A minibinder against the FAD-binding domain of sulfite reductase

The surface this binder covers is a stretch of β-strands and neighbouring loops, where hydrophobic side chains lie among charged and polar groups. It belongs to the FAD-binding FR-type domain of the sulfite reductase [NADPH] flavoprotein alpha-component from Buchnera aphidicola subsp. Acyrthosiphon pisum. All structures and binding effects here are computed, not measured.

Target sequence: KNPAEGIILTNQKITGRNSKKDVHHIEIDISNLNIKYSPGDALGVWYKNDSNLVKNILELLSINISETITIKNDVITIFDALQNHFELTNNTKNIIKSYANFSKNKFLKDIISNDSDLENYTINTPLIKMIHDHPLKLSSQQLIGLLRPLTPRLYSISSSQEEIDNEIHITVGVVKKLISGHVYLGGASGYLSQSLKSDDIIKIFIQTNDNFRLP

Starting binder, 69 residues: SFEERFDRMLDSIPDDDGEALFDVQQQFMRALPEEAARVGLSPEEVREIIENFHKASLEVLRRVRRAFR

Predicted structure:
């Protein structure tokens, strides 16, 4: 999909410090874009991975941050590749299996040999936790081969173009997992809540509601 | 009616409760496809229901935002 570039007008937390949920109201200026949306459409958002997350992963895998790789004909650093092009927060069974095979770790090998253990580990272990618990040396190409491409996230549009013609508003609940005393943020919701400020550019597209399904 | 149910839910949100507003919005979006299928709503009817909900939700949002400025 070819993203348009909206401009953040407002990013306001609308929950108190003692609330169980962290919720943000976000307003996006689309006045310079030739886009229209209808009731029920969703906003697709491309996000960037947190730079500290990227640095931590590379350190744990003994990969030089400035090392370059080729993606589709572009030469970019491994840092830029991870920050902008790959999923780094969610773990999957396939990622776990591949990582276990590289690591030769008995613990991980035992987990992947039992479907129930693998399912449980997948649900309970974010990608960074697996890497932290079981570090190893990988090449940049081995790492990229493990990972899934970054995909945009969909948010229900809470504004009406009849009411506010040149803005899109979304309400974002920040995804948090507490695992062994550590908080792990969702990739997109963490980006939207923590990284975006007024006047920042956000890459977006409109997902039409052709089948009446909303995220 | 479905619309009246959600209007009542929105009306009941305290002035400073952004968590409740978020929860109602999520419930609406989750419930609407099932209701539309159950009743046989046309796409046009669905869009109108969503538009009306967004307008009502915006009024509540304005109220809640004032509490956190």
């Amino acid at each position: 999909k070819n993203p348009a570039e909206g401009i953040i007008l407002t990013n306001q937390k609308i929950t108190g410090r003692n609330s169980k949920k962290d919720v943000h109201h976000i307003e996006i200026d689309i006045s310079n874009l030739n886009i229209k949306y209808s009731p029920g459409d969703a906003l697709g958002v491309w996000y960037k991975n947190d730079s500290n997350l990227v640095k931590n992963i590379l350190e744990l895998l003994s990969i030089n941050i400035s090392e370059t790789i080729t993606i589709k004909n572009d030469v970019i650093t491994i840092f830029d590749a991870l920050q902008n092009h790959f999923e780094l927060t969610n773990n999957t069974k396939n990622i776990i299996k591949s990582y276990a095979n590289f690591s030769k770790n008995k613990f991980l090998k035992d987990i992947i040999s039992n479907d129930s253990d693998l399912e449980n580990y997948t649900i309970n272990t974010p990608l960074i936790k697996m890497i932290h618990d079981h570090p190893l040396k990988l090449s940049s190409q081995q790492l990229i081969g493990l990972l899934r491409p970054l995909t945009p996230r969909l948010y229900s549009i809470s504004s009406s173009q009849e009411e506010i013609d040149n803005e899109i508003h979304i309400t974002v609940g920040v995804v948090k997992k507490l695992i062994s005393g550590h908080v792990y943020l969702g990739g997109a919701s963490g980006y939207l809540s923590q990284s975006l400020k007024s006047d920042d550019i956000i890459k977006i597209f409109i997902q039409t509601n052709d089948n009446f399904r909303l995220p | 009616s479905f619309e009246e149910r959600f209007d009542r839910m929105l009306d009941s949100i305290p002035d400073d409760d952004g968590e409740a507003l978020f929860d109602v919005q999520q419930q609406f979006m989750r419930a609407l496809p099932e209701e539309a299928a159950r009743v046989g709503l046309s796409p046009e009817e669905v869009r109108e229901i969503i538009e009306n909900f967004h307008k009502a939700s915006l009024e509540v949002l304005r109220r809640v935002r004032r509490a956190f400025r």

The binder meets the target with its second and third helices. On helix 2, E19 and D23 lie by target K21, and F22 rests on the strands. Helix 3 runs from V46 and I50, beside target F212, to R65 and F68, beside target Q12. Each mutant is made from the best design so far and compared with it.

The first mutant, R to N at position 65, is predicted to be a worse binder than the starting design. The arginine hydrogen-bonds to target Q12, rests against Q12 and H25, and forms a salt bridge with E27. Asparagine only grazes target Q12, I14 and H25. Binder E19 gains a hydrogen bond to the backbone of target K20, but this apparently cannot make up for the looser fit at position 65.

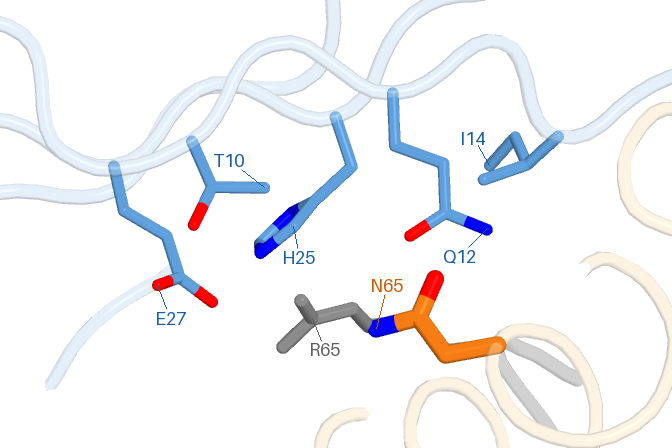
R to N at position 65, with the old side chain in gray, the new one in orange, and target residues including Q12, H25 and E27 in blue. The close-ups each come from a single predicted structure, whose polar contacts are dashed; the description keeps to bonds found in a majority of the models.

With K to Y at position 55, predicted affinity falls sharply. The lysine, midway along helix 3, forms a salt bridge with target E162 and lies against E163. The mutant cannot be placed reliably on the target, so its contacts are unknown. A positive charge probably suits this acidic loop, especially as binder E51 also sits close to target E162.

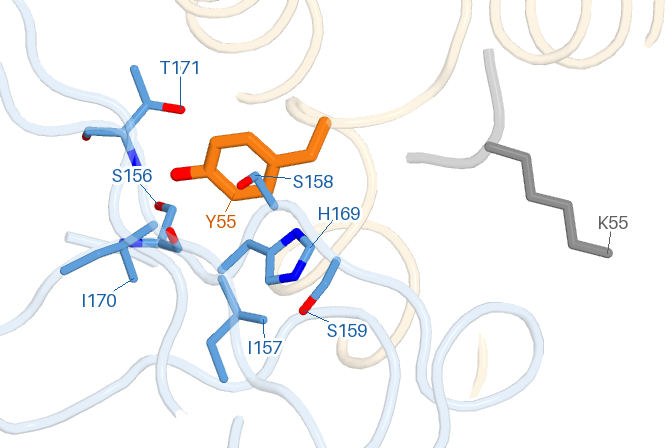
K to Y at position 55, laid onto the earlier design's pose, with target S156 to S159 and H169 to T171.

Modelling F to Y at position 68 suggests better binding. Tyrosine keeps the phenylalanine's backbone hydrogen bond with target Q12 and its packing against I14, T15 and G16, and adds a hydrogen bond to the G16 backbone. The hydroxyl seems to supply a polar contact at no cost to the ring's fit. Elsewhere, binder E19 bonds to the backbone of target K20, and binder F22 meets target K21. Y68 is carried forward.

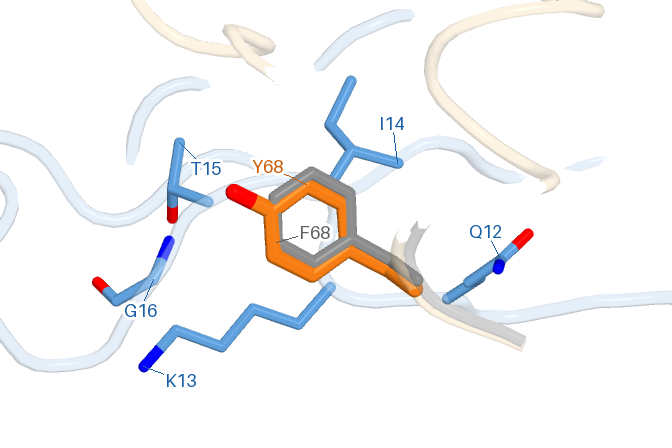
F to Y at position 68, beside target Q12 to G16.

The mutant with R to F at position 65 is expected to bind far more loosely than the best design so far. The ring lies against target Q12, I14 and H25, and binder L61 and V64 gain contact with target I14. However, the bonds to target Q12 and E27 disappear, as do the two helix 2 contacts that came with Y68. Extra hydrophobic contact appears to be a poor substitute at this polar spot.

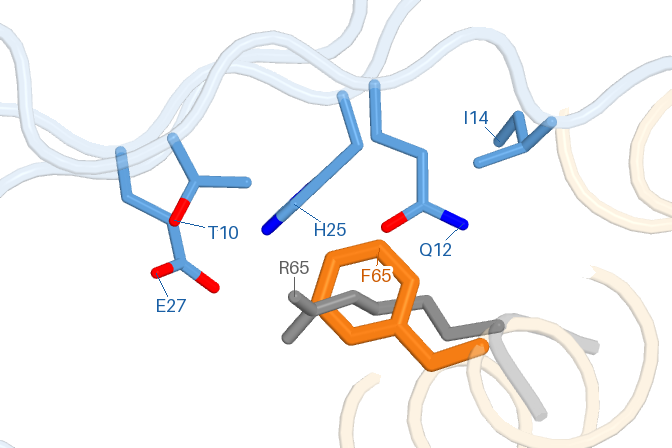
R to F at position 65, with target Q12, I14, H25 and E27.

Against the best design so far, D to Y at position 23 is predicted to be weaker. The aspartate on helix 2 pairs with target K21, whereas tyrosine finds no lasting partner, and binder E19 loses its bond to target K20. This lysine-bearing loop probably favors a negative charge opposite it.

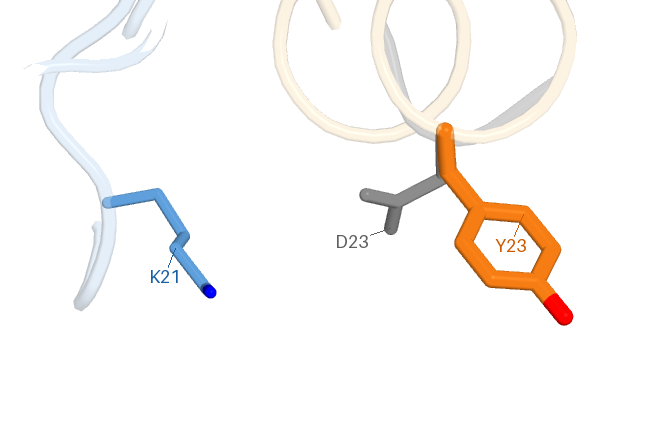
D to Y at position 23, with target K21.

The computed outcome for E to D at position 19 together with I to L at position 50 is a large loss. Binder E19 hydrogen-bonds to target S19 and the K20 backbone, while binder I50 sits against target P39, G40 and F212. No dependable pose emerges for the mutant. Aspartate may be too short to reach, or leucine may fit poorly, but the two effects cannot be separated.

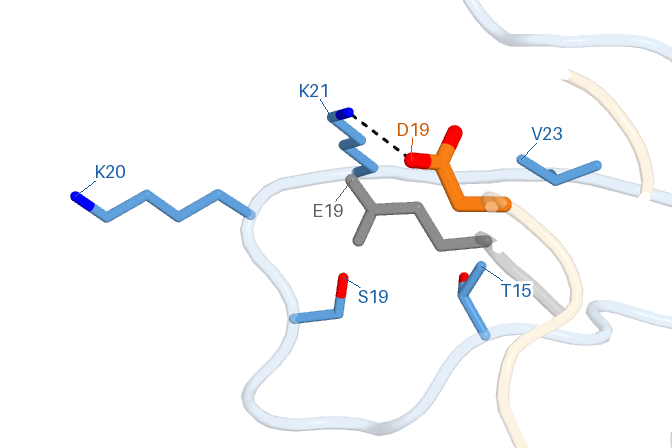
E to D at position 19, with target S19, K20 and K21.

The mutant with R to T at position 65 is predicted to bind about as well as the best design so far. Threonine gives up target H25 and E27 but keeps the packing and backbone hydrogen bond with Q12. Binder Y68 loses its own bond to that residue. Farther away, binder M29 meets target L214, and binder R47 engages target D210 and F212, which may compensate.

The salt bridge to target E27 is therefore not indispensable. The backbone bond to target Q12 may matter more, since asparagine and phenylalanine both lose it. The binder keeps R65.

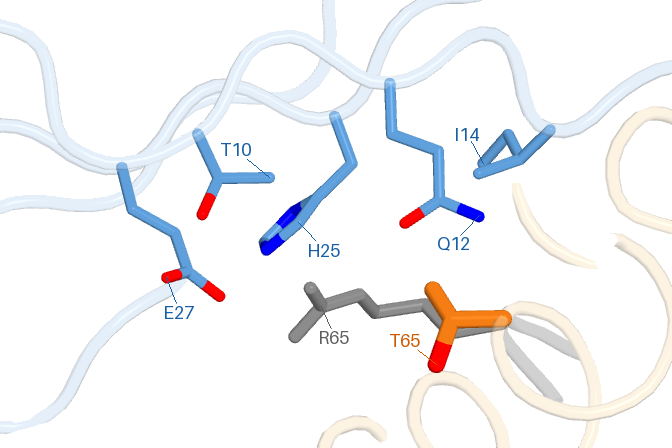
R to T at position 65, with target Q12, H25 and E27.

After Y to Q at position 68, predicted affinity decreases. Glutamine still touches target I14 but loses T15, G16 and the bond to Q12. The helix 2 contacts gained with Y68 also go. A flexible amide apparently covers this loop less well than a flat ring.

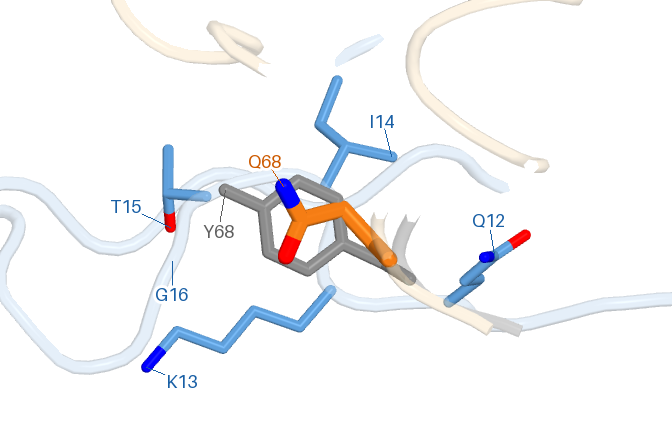
Y to Q at position 68, beside target Q12 to G16.

Modelling E to H at position 19 along with R to N at position 65 suggests much poorer binding. The edits remove the acidic side chain beside target S19, K20 and K21 and the arginine on target Q12, H25 and E27, and the mutant's placement is uncertain. N65 was already unfavorable in the starting design. Histidine may add to the cost, but it is never tested alone.

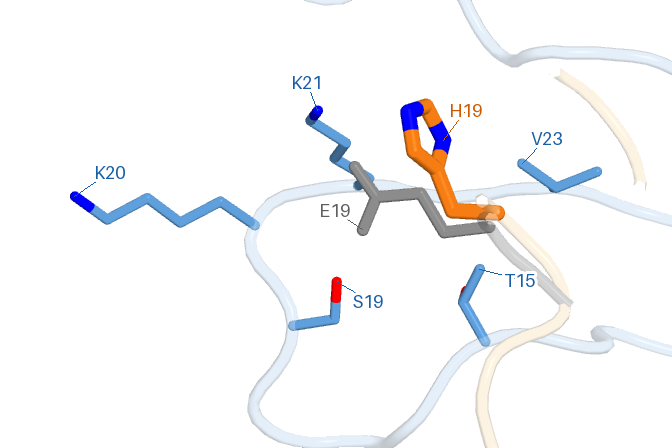
E to H at position 19, with target S19, K20 and K21.

With P to Q at position 43, the binder is expected to be on par with the best design so far. The proline, near the start of helix 3, rests on target L214, which glutamine only brushes. This peripheral contact seems to contribute little, and P43 stays.

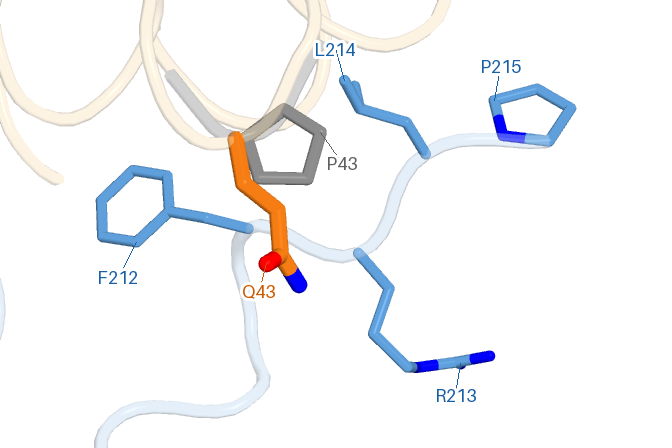
P to Q at position 43, with target F212 to P215.

Compared with the best design so far, D to P at position 23 is computed to be far weaker. The charge that pairs with target K21 is gone, and no reliable binding mode is found. Proline also lacks the backbone NH that a helix needs, so distortion of helix 2 may explain why it fares worse than tyrosine.

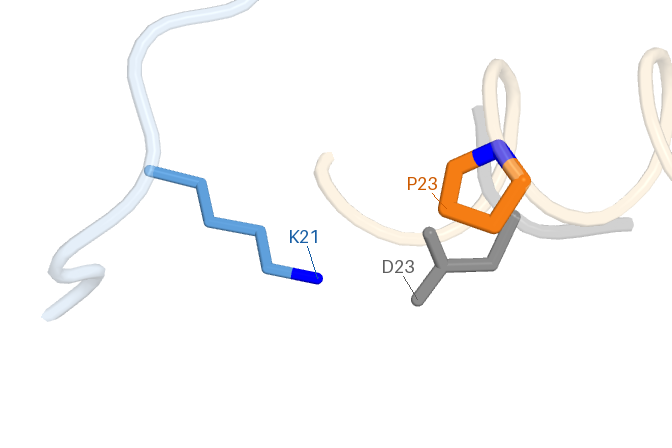
D to P at position 23, with target K21.

The predicted result of F to S at position 22 is a large loss. The phenylalanine reaches from helix 2 across target K21, V23, T171 and G173. The serine mutant has no trustworthy pose, but so small and polar a side chain would presumably leave this patch uncovered.

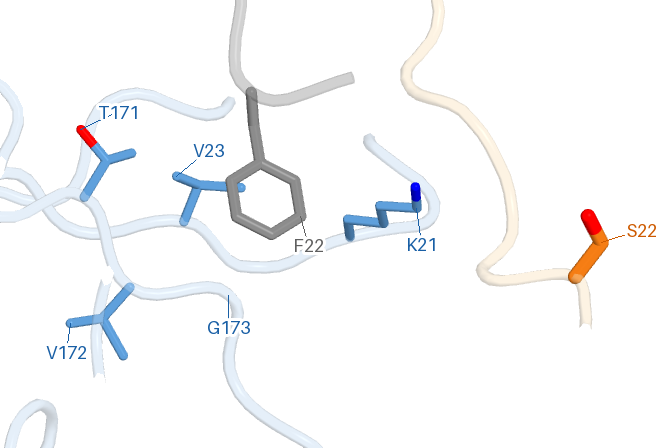
F to S at position 22, laid onto the earlier design's pose, with target K21, V23, T171 and G173.

The mutant with L to F at position 61 is predicted to be a far worse binder. Both side chains reach from helix 3 to target H25. With phenylalanine, however, binder R65 loses its contact with that histidine, binder E19 its bond to target K20, and binder F22 its contact with target K21. The larger ring may crowd its neighbour and shift how the binder sits.

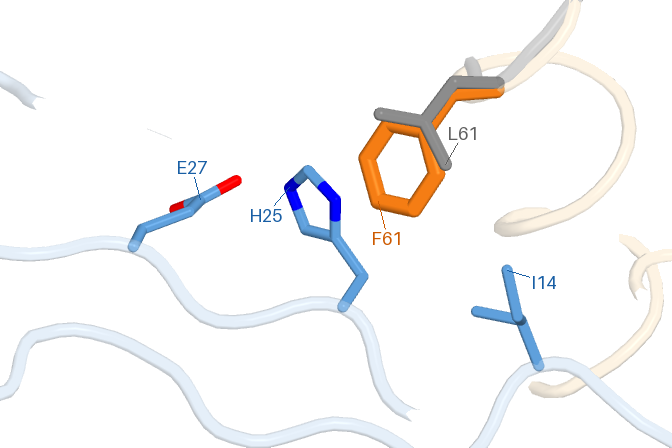
L to F at position 61, with target I14, H25 and E27.

Following P to A at position 33 and H to A at position 54, modelled affinity drops steeply. Binder P33, on helix 2, touches target F212. Binder H54, on helix 3, lies against target S158 and hydrogen-bonds to the I157 backbone. The mutant cannot be positioned with confidence. Alanine may leave a gap at either site, and neither edit can be singled out.

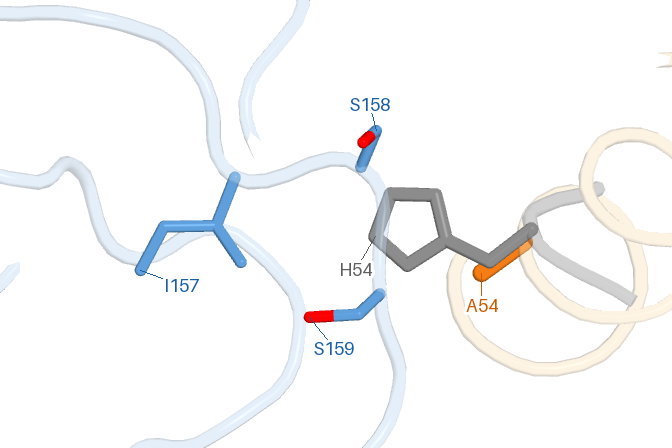
H to A at position 54, with target I157, S158 and S159.

Modelling Y to S at position 68 points to poorer binding. Serine makes a hydrogen bond to the backbone of target I14 but loses the tyrosine's packing along I14 to G16 and its bonds to Q12 and G16. Binder E19, F22 and Q25 also lose contacts, with target K20, K21 and T171 respectively. As with glutamine, polarity without the ring seems insufficient.

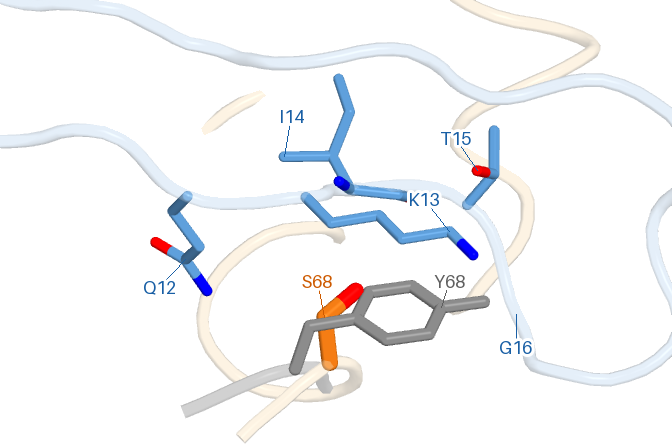
Y to S at position 68, beside target Q12 to G16.

With L to H at position 58, the binder is expected to be tighter than the best design so far. Neither side chain at this helix 3 position stays in contact with the target, so the contacts do not explain the gain. H58 is carried forward with Y68.

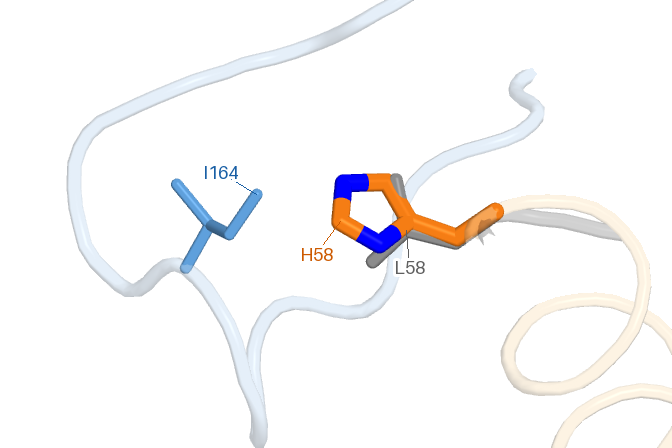
L to H at position 58, with target I164.

Against that design, H to N at position 54 combined with R to K at position 66 is predicted to be stronger. Asparagine stays against target S158 but gives up the histidine's hydrogen bond to the I157 backbone, so that bond appears dispensable. Position 66, also on helix 3, has no stable target contact before or after. Binder K55 regains the salt bridge to target E162 seen in the starting design, which may contribute. Neither edit is tested alone, and both are carried forward.

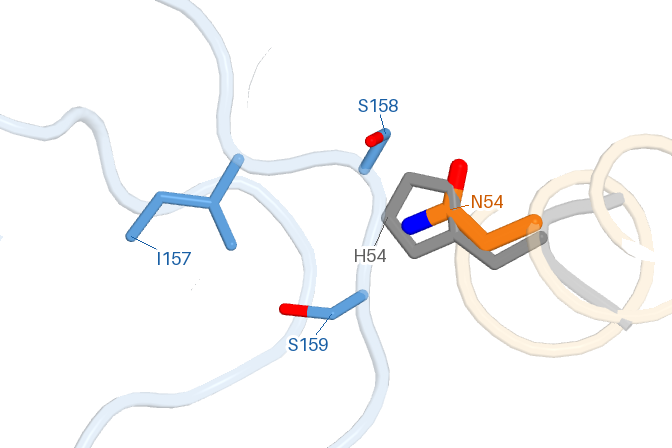
H to N at position 54, with target I157, S158 and S159.

The computed outcome for E to Q at position 48 is a wash. Neither residue makes a lasting contact with the target, which fits a helix 3 position where charge matters little. E48 stays.

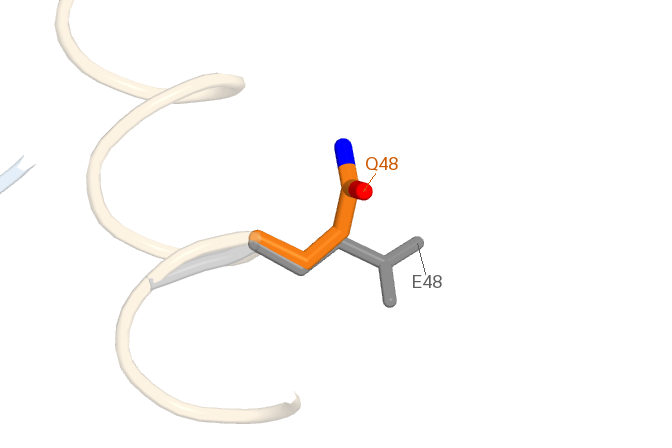
E to Q at position 48, with no target residue near enough to be drawn.

The best design overall carries H to N at position 54, L to H at position 58, R to K at position 66 and F to Y at position 68. It is predicted to bind far better than the starting design, and its interface is modelled with confidence.

Final binder: SFEERFDRMLDSIPDDDGEALFDVQQQFMRALPEEAARVGLSPEEVREIIENFNKASHEVLRRVRKAYR

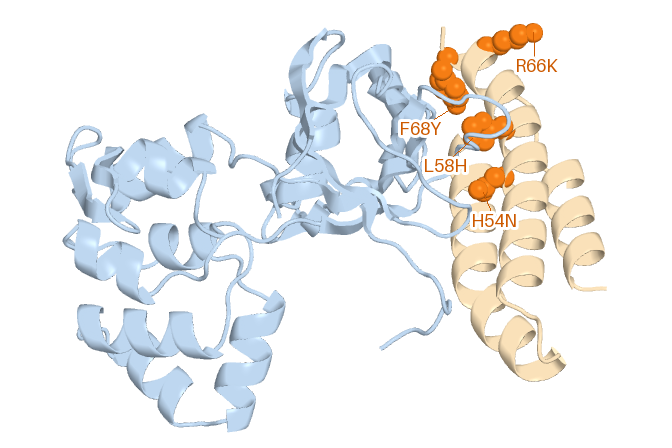
The final complex, with the target in pale blue, the binder in pale orange and the side chains that differ from the start as orange spheres.

On binder helix 2, the predictions favor a large hydrophobic ring at position 22, over target V23, T171 and G173, and an acid at position 23, facing target K21. On helix 3, they favor a positive charge at position 55 for target E162, leucine at position 61 against target H25, and tyrosine at position 68, which both covers the target's I14 to G16 stretch and bonds to its backbone. Position 65 accepts arginine or threonine, each of which keeps the backbone bond with target Q12.

The case for binder E19, P33 and I50 is less direct, since they change only in double mutants. Binder N54 and K66 are likewise supported only as a pair, and H58 is favored without an evident contact. Positions 43 and 48 tolerate glutamine. The predictions argue against proline at position 23, tyrosine at 23 or 55, phenylalanine at 61 or 65, asparagine at 65, and smaller polar side chains in place of the rings at 22 and 68.